# Substitutions in a minibinder against a bacterial nucleic acid-binding protein

The target is a bacterial nucleic acid-binding protein, or possibly one domain of it. The site is a surface of helices and loops that mixes aromatic and aliphatic side chains with polar and charged ones. The binder is a helical miniprotein of 68 residues.

Target sequence: MQKLFIDSSYFIALQLRNEQNHQVALSHWQGLDRSQCFVTTSFIFDEVVTFFNSRGFHSVAVSWGDRLLQSQKLELIEVDDQLFIDGWNYFKRYSDKSFSLTDCISFAVMKRLGLEIALTFDHHFLQAGFSKLP

Starting binder: MKFTEEEIMILSTIAFAFLDSKDDLSELKRLIDENDDDGVYDVLMKYIKEDESAVEELRRLLEERRKR

Folding the sequences together gives this model.
Amino acid sequence: MQKLFIDSSYFIALQLRNEQNHQVALSHWQGLDRSQCFVTTSFIFDEVVTFFNSRGFHSVAVSWGDRLLQSQKLELIEVDDQLFIDGWNYFKRYSDKSFSLTDCISFAVMKRLGLEIALTFDHHFLQAGFSKLP
Amino acid sequence: MKFTEEEIMILSTIAFAFLDSKDDLSELKRLIDENDDDGVYDVLMKYIKEDESAVEELRRLLEERRKR
Repeated sequence: MQKLFIDSSYFIALQLRNEQNHQVALSHWQGLDRSQCFVTTSFIFDEVVTFFNSRGFHSVAVSWGDRLLQSQKLELIEVDDQLFIDGWNYFKRYSDKSFSLTDCISFAVMKRLGLEIALTFDHHFLQAGFSKLP
Repeated sequence: MKFTEEEIMILSTIAFAFLDSKDDLSELKRLIDENDDDGVYDVLMKYIKEDESAVEELRRLLEERRKR
């Protein structure tokens, strides 16, 4: 079964019940095969933790971080020097796409690992040539 | 006593990390809506009992509720 990449928008939609995409994310998550495995990056981890902490949800940020780091179904890719440079070069090349550096690093990780599908609500993944769910 | 939004978010982080059953996830939601601390504990413990940090987090959450 192919691994699915998970972007910040999907994580946040799952956790934040008043988020616009919460019900869509939850319904999609509940429909996944129990054996499904996932990939995310240390930069996405940072973004999600920072998101919750900045909104006064420090204990949620800690809880989410601990569960993600301990997950047996999710591989956290630490962005090494080559991935960082690859993402940076991608960012410089596509000045007209409004990609964040985090997006570009995600694209570099997906290309390195041969991942085709991102769990995200961010259309940038489509613009970069990947598929998205939901 | 009602679960707070923060408590529900923490319970959700544990559930998404460990639960692999749609039935148990639906049961957890029902137990939260009914404010059933013992039921929440029992459902989650089926999955987290060997993860010391998750057990401690759940116990701390439920103990803090009892102090209110």

However believable they look, all structures and binding effects here are computed, not measured. Each design is made from, and compared with, the best one so far, called the incumbent. Target residues are identified as such; all others belong to the binder.

## Met9Arg and Asp20Asn

Problem: What do Met9Arg in helix 1 and Asp20Asn in the following loop do together?

Solution: They are predicted to destabilize the complex greatly. In the incumbent, Met9 lies against target Phe57 and Val60 and makes a backbone hydrogen bond to target Gln15, while Asp20 rests on target Arg34. The variant cannot be placed reliably. A charge on that nonpolar patch is a plausible cause, though neither substitution is isolated.

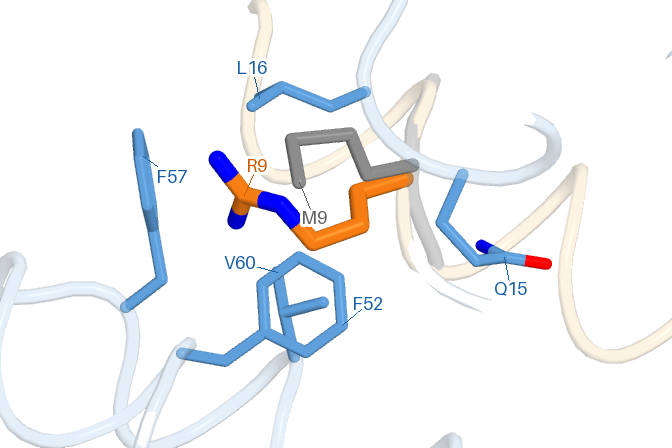
Met9Arg, overlaid on the earlier pose near target Gln15, Phe57 and Val60, with the old side chain gray, the new one orange and target residues blue. These views use one predicted model apiece and draw its polar contacts as dashes; only those that persist from model to model count as bonds in the text.

## Thr13His

Problem: How does Thr13His, in helix 1, affect the complex?

Solution: Severe destabilization is predicted. Thr13 hydrogen-bonds to target Ser63 and fits against both it and target Trp64. With histidine, no dependable binding geometry emerges. A bulky polar ring may be too much for the space.

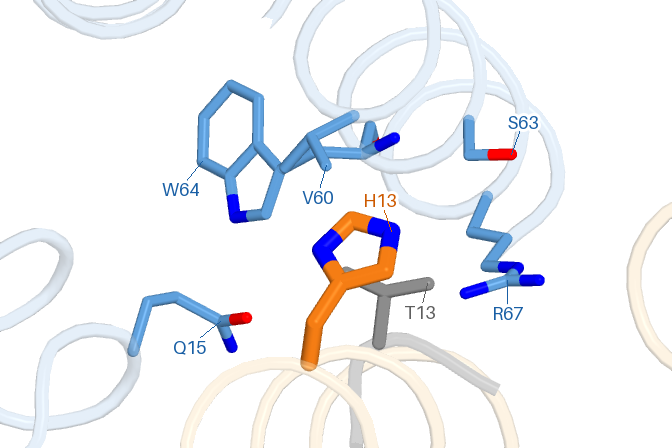
Thr13His beside target Ser63, Trp64 and Arg67.

## Ser12His and Ser53Tyr

Problem: What follows from Ser12His in helix 1 with Ser53Tyr in helix 4?

Solution: The pair is predicted to destabilize the complex. Ser12 only grazes target Gln15, but Ser53 hydrogen-bonds to target Arg67 and Gln70. The new arrangement is uncertain. Tyrosine holds its hydroxyl much farther out and may forfeit those bonds, although histidine could also contribute.

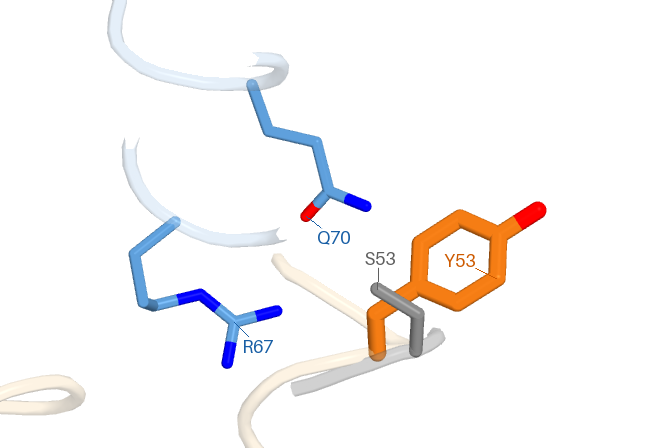
Ser53Tyr with target Arg67 and Gln70.

## Phe18His and Ala54Gly

Problem: How does the binder fare with Phe18His in helix 1 and Ala54Gly in helix 4?

Solution: The complex is predicted to be destabilized. Both original residues just brush target Arg67, and the variant has no trustworthy pose, so contacts explain little. Glycine often weakens helices, which is one possible cause.

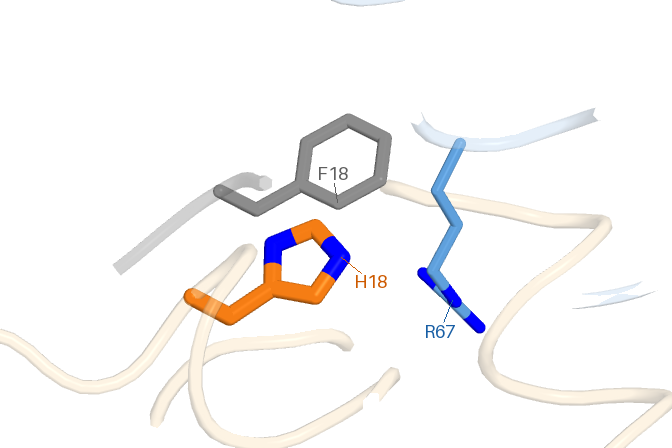
Phe18His near target Arg67.

## Phe16Met and Asp51Arg

Problem: What happens when Phe16Met in helix 1 accompanies Asp51Arg in a loop?

Solution: Together they are predicted to destabilize the complex strongly. Phe16 nestles against target Leu14, Gln15 and Leu26, while Asp51 hardly reaches target Gln70. Where the new side chains sit is unresolved. Flexible methionine might pack less well, or the added positive charge might repel the target's arginines.

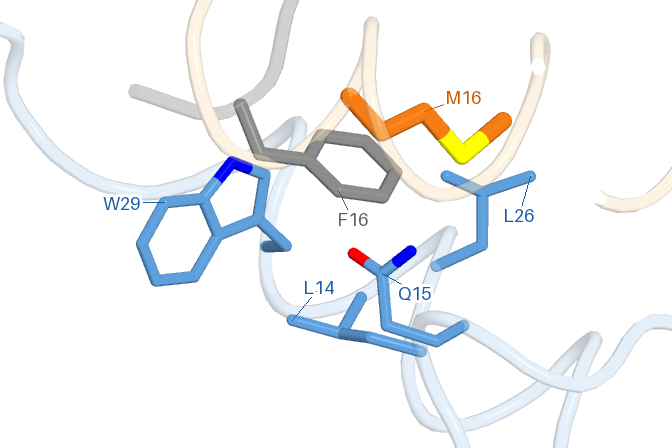
Phe16Met, overlaid on the earlier pose among target Leu14, Gln15, Leu26 and Trp29.

## Glu6Asp and Lys22Ser

Problem: What is the effect of Glu6Asp in helix 1 with Lys22Ser in helix 2?

Solution: A large loss of stability is predicted. Glu6 hydrogen-bonds to target Ser59, and Lys22 leans on target Gln30. The variant finds no convincing placement. Both replacements are shorter, so either might fall short of its partner.

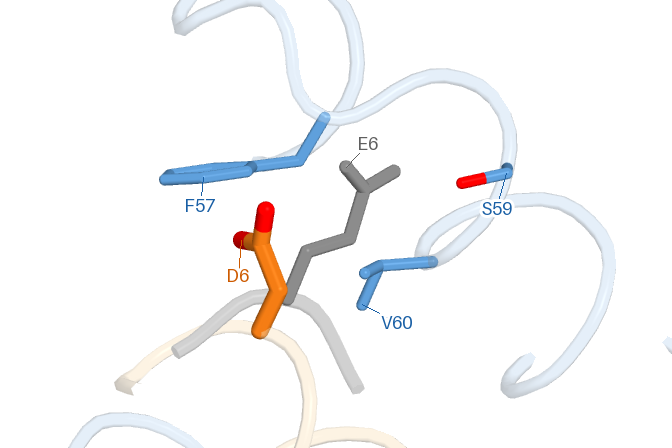
Glu6Asp beside target Phe57, Ser59 and Val60.

## Ile14Trp and Ala17Tyr

Problem: What do Ile14Trp and Ala17Tyr, both in helix 1, do to the complex?

Solution: Its predicted stability is about unchanged. Trp14 lies on target Arg67, which isoleucine only skims, and Tyr17 extends alanine's contact with that arginine to target Leu68 and Ser71. Some neighbors gain contacts, but Ile10, Thr13 and Phe16 lose their packing on target Ser59, Ser63 and Leu26, respectively. Gains and losses seem to cancel, and the incumbent stays.

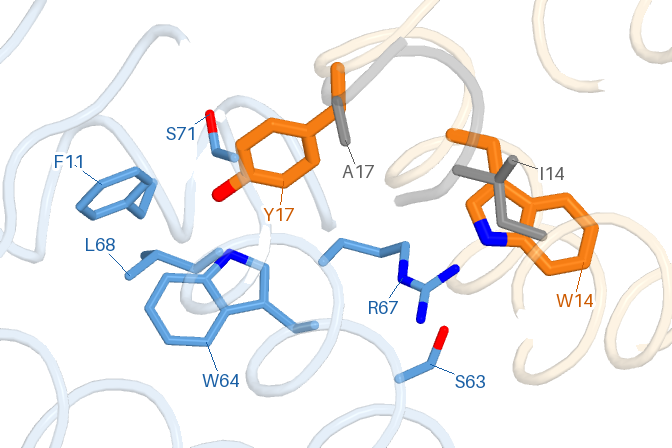
Ile14Trp and Ala17Tyr near target Arg67, Leu68 and Ser71.

## Phe18His

Problem: What does Phe18His do on its own?

Solution: It is predicted to leave stability much as it is, and is not adopted. Either ring makes only glancing contact with target Arg67. The earlier loss with Ala54Gly therefore probably reflects the glycine or the combination.

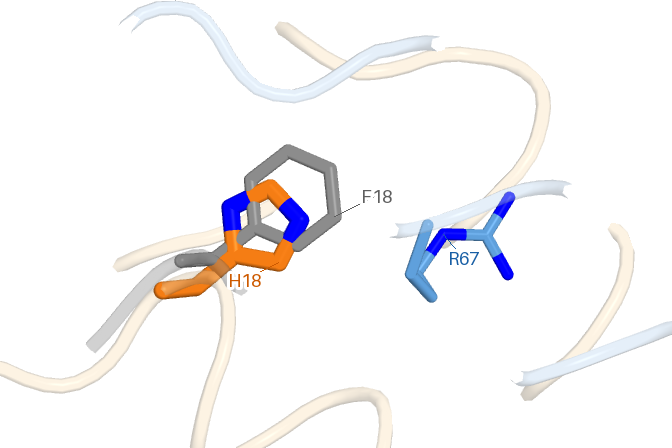
Phe18His next to target Arg67.

## Lys29Tyr

Problem: How does the complex respond to Lys29Tyr in helix 2?

Solution: This substitution is predicted to stabilize it greatly, giving a new incumbent. Lys29 scarcely meets target Leu26 and Gln30, whereas Tyr29 lies against target Arg17 and Leu26. Asp33 gains a salt bridge to target Arg17 and Glu5 settles on target Phe57, though Glu57 loses packing on target Ser63. Removing a positive charge near the arginine may matter as much as the new packing.

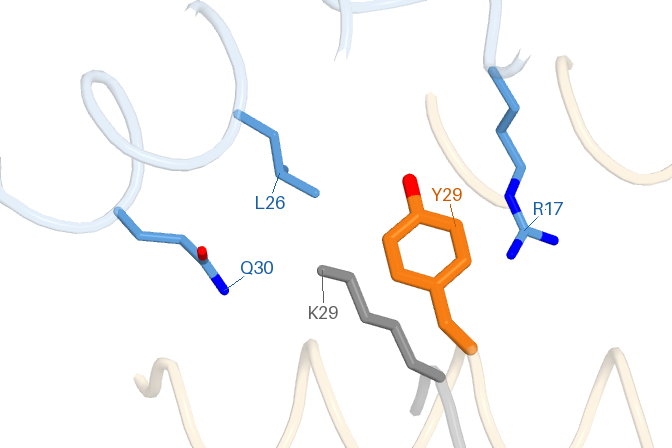
Lys29Tyr with target Arg17, Leu26 and Gln30.

## Phe16Ile

Problem: What comes of Phe16Ile in helix 1?

Solution: No appreciable change in stability is predicted, so Phe16 stays. In this incumbent it contacts target Leu14, Leu26 and Trp29. Isoleucine gives up target Leu26, which Leu25 picks up, and adds a backbone hydrogen bond to target Trp29. Asp20 gains a salt bridge to target Arg34, while Thr13 leaves target Trp64. An aromatic ring appears dispensable here.

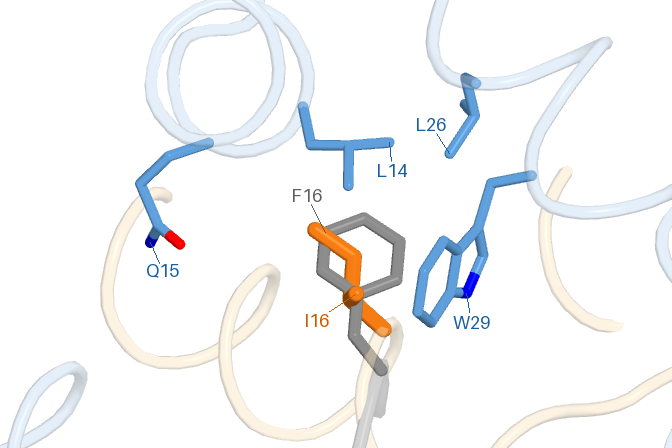
Phe16Ile among target Leu14, Leu26 and Trp29.

## Phe16Leu and Phe18Tyr

Problem: What results from Phe16Leu with Phe18Tyr, both in helix 1?

Solution: These substitutions are predicted to destabilize the complex. Leu16 keeps target Leu14 and Trp29 but loses target Leu26, without isoleucine's backbone bond. Phe18 rests on target Arg67 in this incumbent, and Tyr18 nearly loses touch with it. Either loss could be responsible.

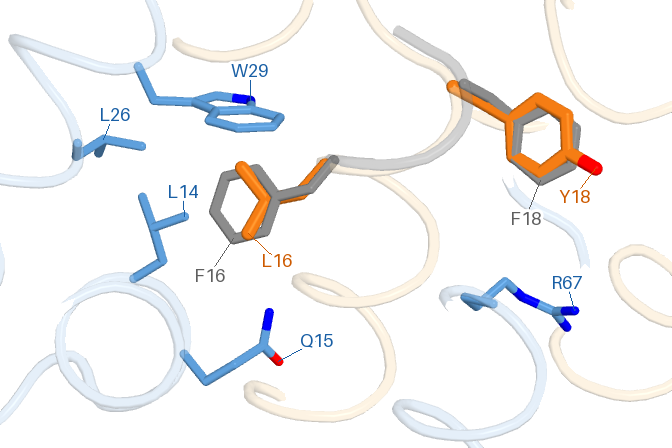
Phe16Leu and Phe18Tyr with target Leu14, Leu26, Trp29 and Arg67.

## Leu19Met and Asp20Leu

Problem: How do Leu19Met and Asp20Leu, in the loop after helix 1, affect the complex?

Solution: They are predicted to stabilize it, and both carry forward. Leu19 only brushes target Trp29; Met19 stretches across target Trp29, Arg34 and Lys73 and forms a backbone hydrogen bond with that arginine. Leu20 gives up aspartate's packing and backbone bond there. Ser53 gains a hydrogen bond to target Gln70, while Asp33 loses its salt bridge. Methionine's reach may help, but the pair shares the credit.

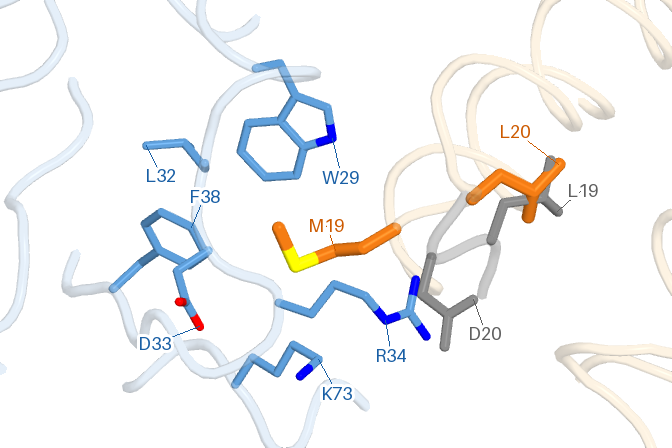
Leu19Met and Asp20Leu near target Trp29, Arg34 and Lys73.

## Tyr29Asp

Problem: What does Tyr29Asp do in helix 2?

Solution: Predicted stability holds about level, and tyrosine is retained. By now Tyr29 only grazes target Arg17, whereas Asp29 forms a salt bridge with it. That such different side chains fare alike suggests the earlier gain owes something to losing lysine.

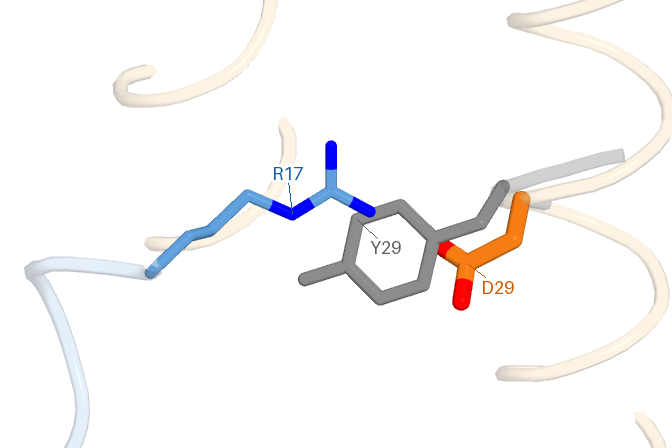
Tyr29Asp beside target Arg17.

## Glu6Met and Ala54Trp

Problem: What follows from Glu6Met in helix 1 with Ala54Trp in helix 4?

Solution: The complex is predicted to be sharply destabilized. Glu6 lies along target Phe57 and Val60 and hydrogen-bonds to target Ser59, while Ala54 has little contact with target Arg67. No reliable pose is found for the variant. Methionine lacks the bonding carboxylate, and tryptophan may crowd its surroundings; the effects cannot be separated.

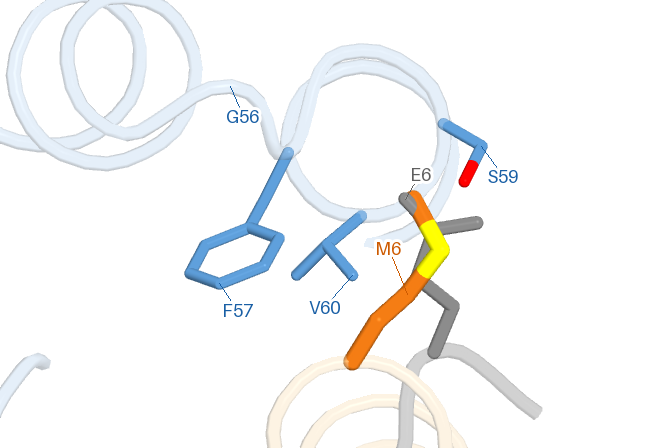
Glu6Met near target Phe57, Ser59 and Val60.

## Thr13Ile and Phe16Ile

Problem: What do Thr13Ile and Phe16Ile do together in helix 1?

Solution: They are predicted to stabilize the complex, and this design becomes the incumbent. Thr13, here bonded to target Gln15, packs against target Trp64 and Arg67; Ile13 drops the bond and extends the packing to target Ser63. Ile16 trades target Leu26 for Gln15 and adds the backbone bond to target Trp29. Leu25 takes up target Leu26, while Met9 and Lys22 shed some contacts. Phe16Ile alone is neutral in an earlier incumbent, which hints at a role for Ile13 without isolating it.

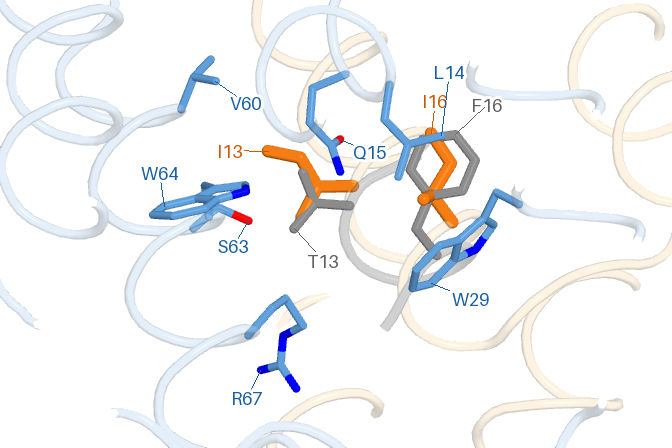
Thr13Ile and Phe16Ile with target Leu14, Trp29, Ser63, Trp64 and Arg67.

## Ile8Leu

Problem: How does Ile8Leu, in helix 1, affect stability?

Solution: It is predicted to make little difference, and Ile8 remains. Both isomers sit at the fringe of target Arg17, where branching probably matters little.

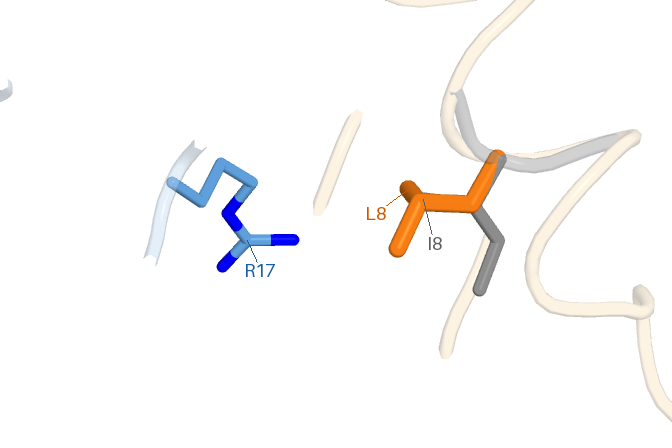
Ile8Leu near target Arg17.

## Ile13Gln

Problem: What happens with Ile13Gln in helix 1?

Solution: Glutamine is predicted to destabilize the complex. It contacts target Gln15 and Trp64 and hydrogen-bonds to target Ser63 and the Trp64 backbone, but loses isoleucine's packing on target Ser63 and Arg67. That arginine also loses its salt bridge with Asp51 and its hydrogen bond with Ser53. Taken with histidine, this suggests that compact, branched side chains fit better than larger polar ones.

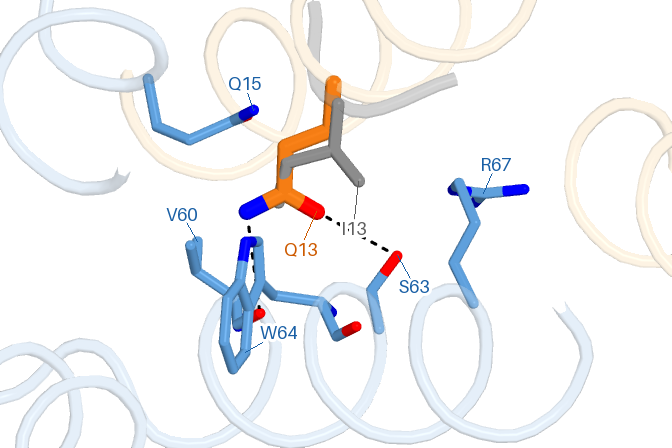
Ile13Gln beside target Gln15, Ser63, Trp64 and Arg67.

## Met19Glu and Ser21Pro

Problem: What comes of Met19Glu with Ser21Pro, both in the loop after helix 1?

Solution: Destabilization is predicted. Glu19 forms salt bridges with target Arg34 and Lys73, replacing methionine's packing on target Trp29 and Arg34 and its backbone bond. Pro21, like serine, hardly meets target Gln30. Despite gains elsewhere, the backbone bonds from Ile16 to target Trp29 and Phe18 to target Arg34 disappear. Salt bridges may be poor compensation, or proline may distort the loop.

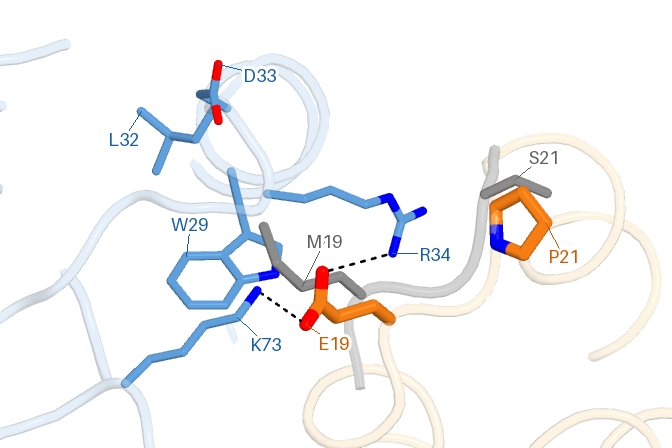
Met19Glu and Ser21Pro near target Trp29, Arg34 and Lys73.

## The resulting binder

The best design carries Thr13Ile, Phe16Ile, Leu19Met, Asp20Leu and Lys29Tyr. Its interface is confidently modelled, and its complex is predicted to be far more stable than the starting one.

Final binder: MKFTEEEIMILSIIAIAFMLSKDDLSELYRLIDENDDDGVYDVLMKYIKEDESAVEELRRLLEERRKR

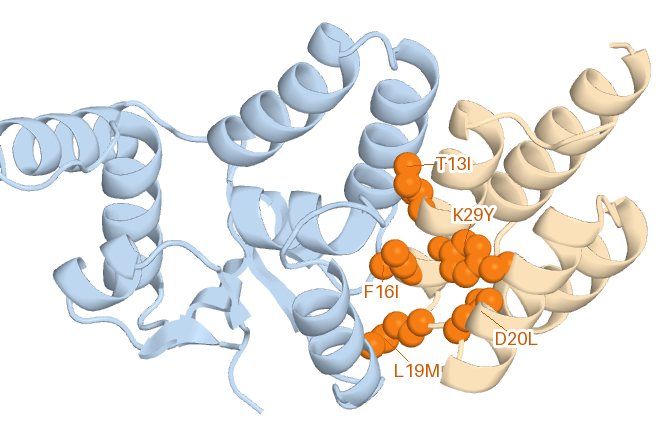
The whole final complex, with the target pale blue, the binder pale orange and the side chains that differ from the start as orange spheres.

## What the target wants

The predictions favor a largely nonpolar face on helix 1: Met9 against target Phe52, Phe57 and Val60, Ile10 beside target Val60 and Ser63, and a compact, branched Ile13 against target Trp64 and Arg67. Position 16 accepts isoleucine or phenylalanine near target Leu14 and Trp29. In the loop, they favor Met19, introduced with Leu20, across target Trp29 and Arg34, with backbone bonds from positions 16, 18 and 19. Facing target Arg17, position 29 takes tyrosine or aspartate, while lysine fares much worse than tyrosine.

Polar contacts worth preserving are Glu6 with target Ser59, and Asp51, Ser53 and Glu57 around target Arg67. The substitutions tried at 6, 51 and 53 all come in pairs, so their individual importance is uncertain.

The predictions argue against histidine or glutamine at 13 and, more tentatively, arginine at 9 or 51, glycine or tryptophan at 54, and Glu19 with Pro21. Added hydrogen bonds and salt bridges do not reliably raise predicted stability when existing packing is given up for them.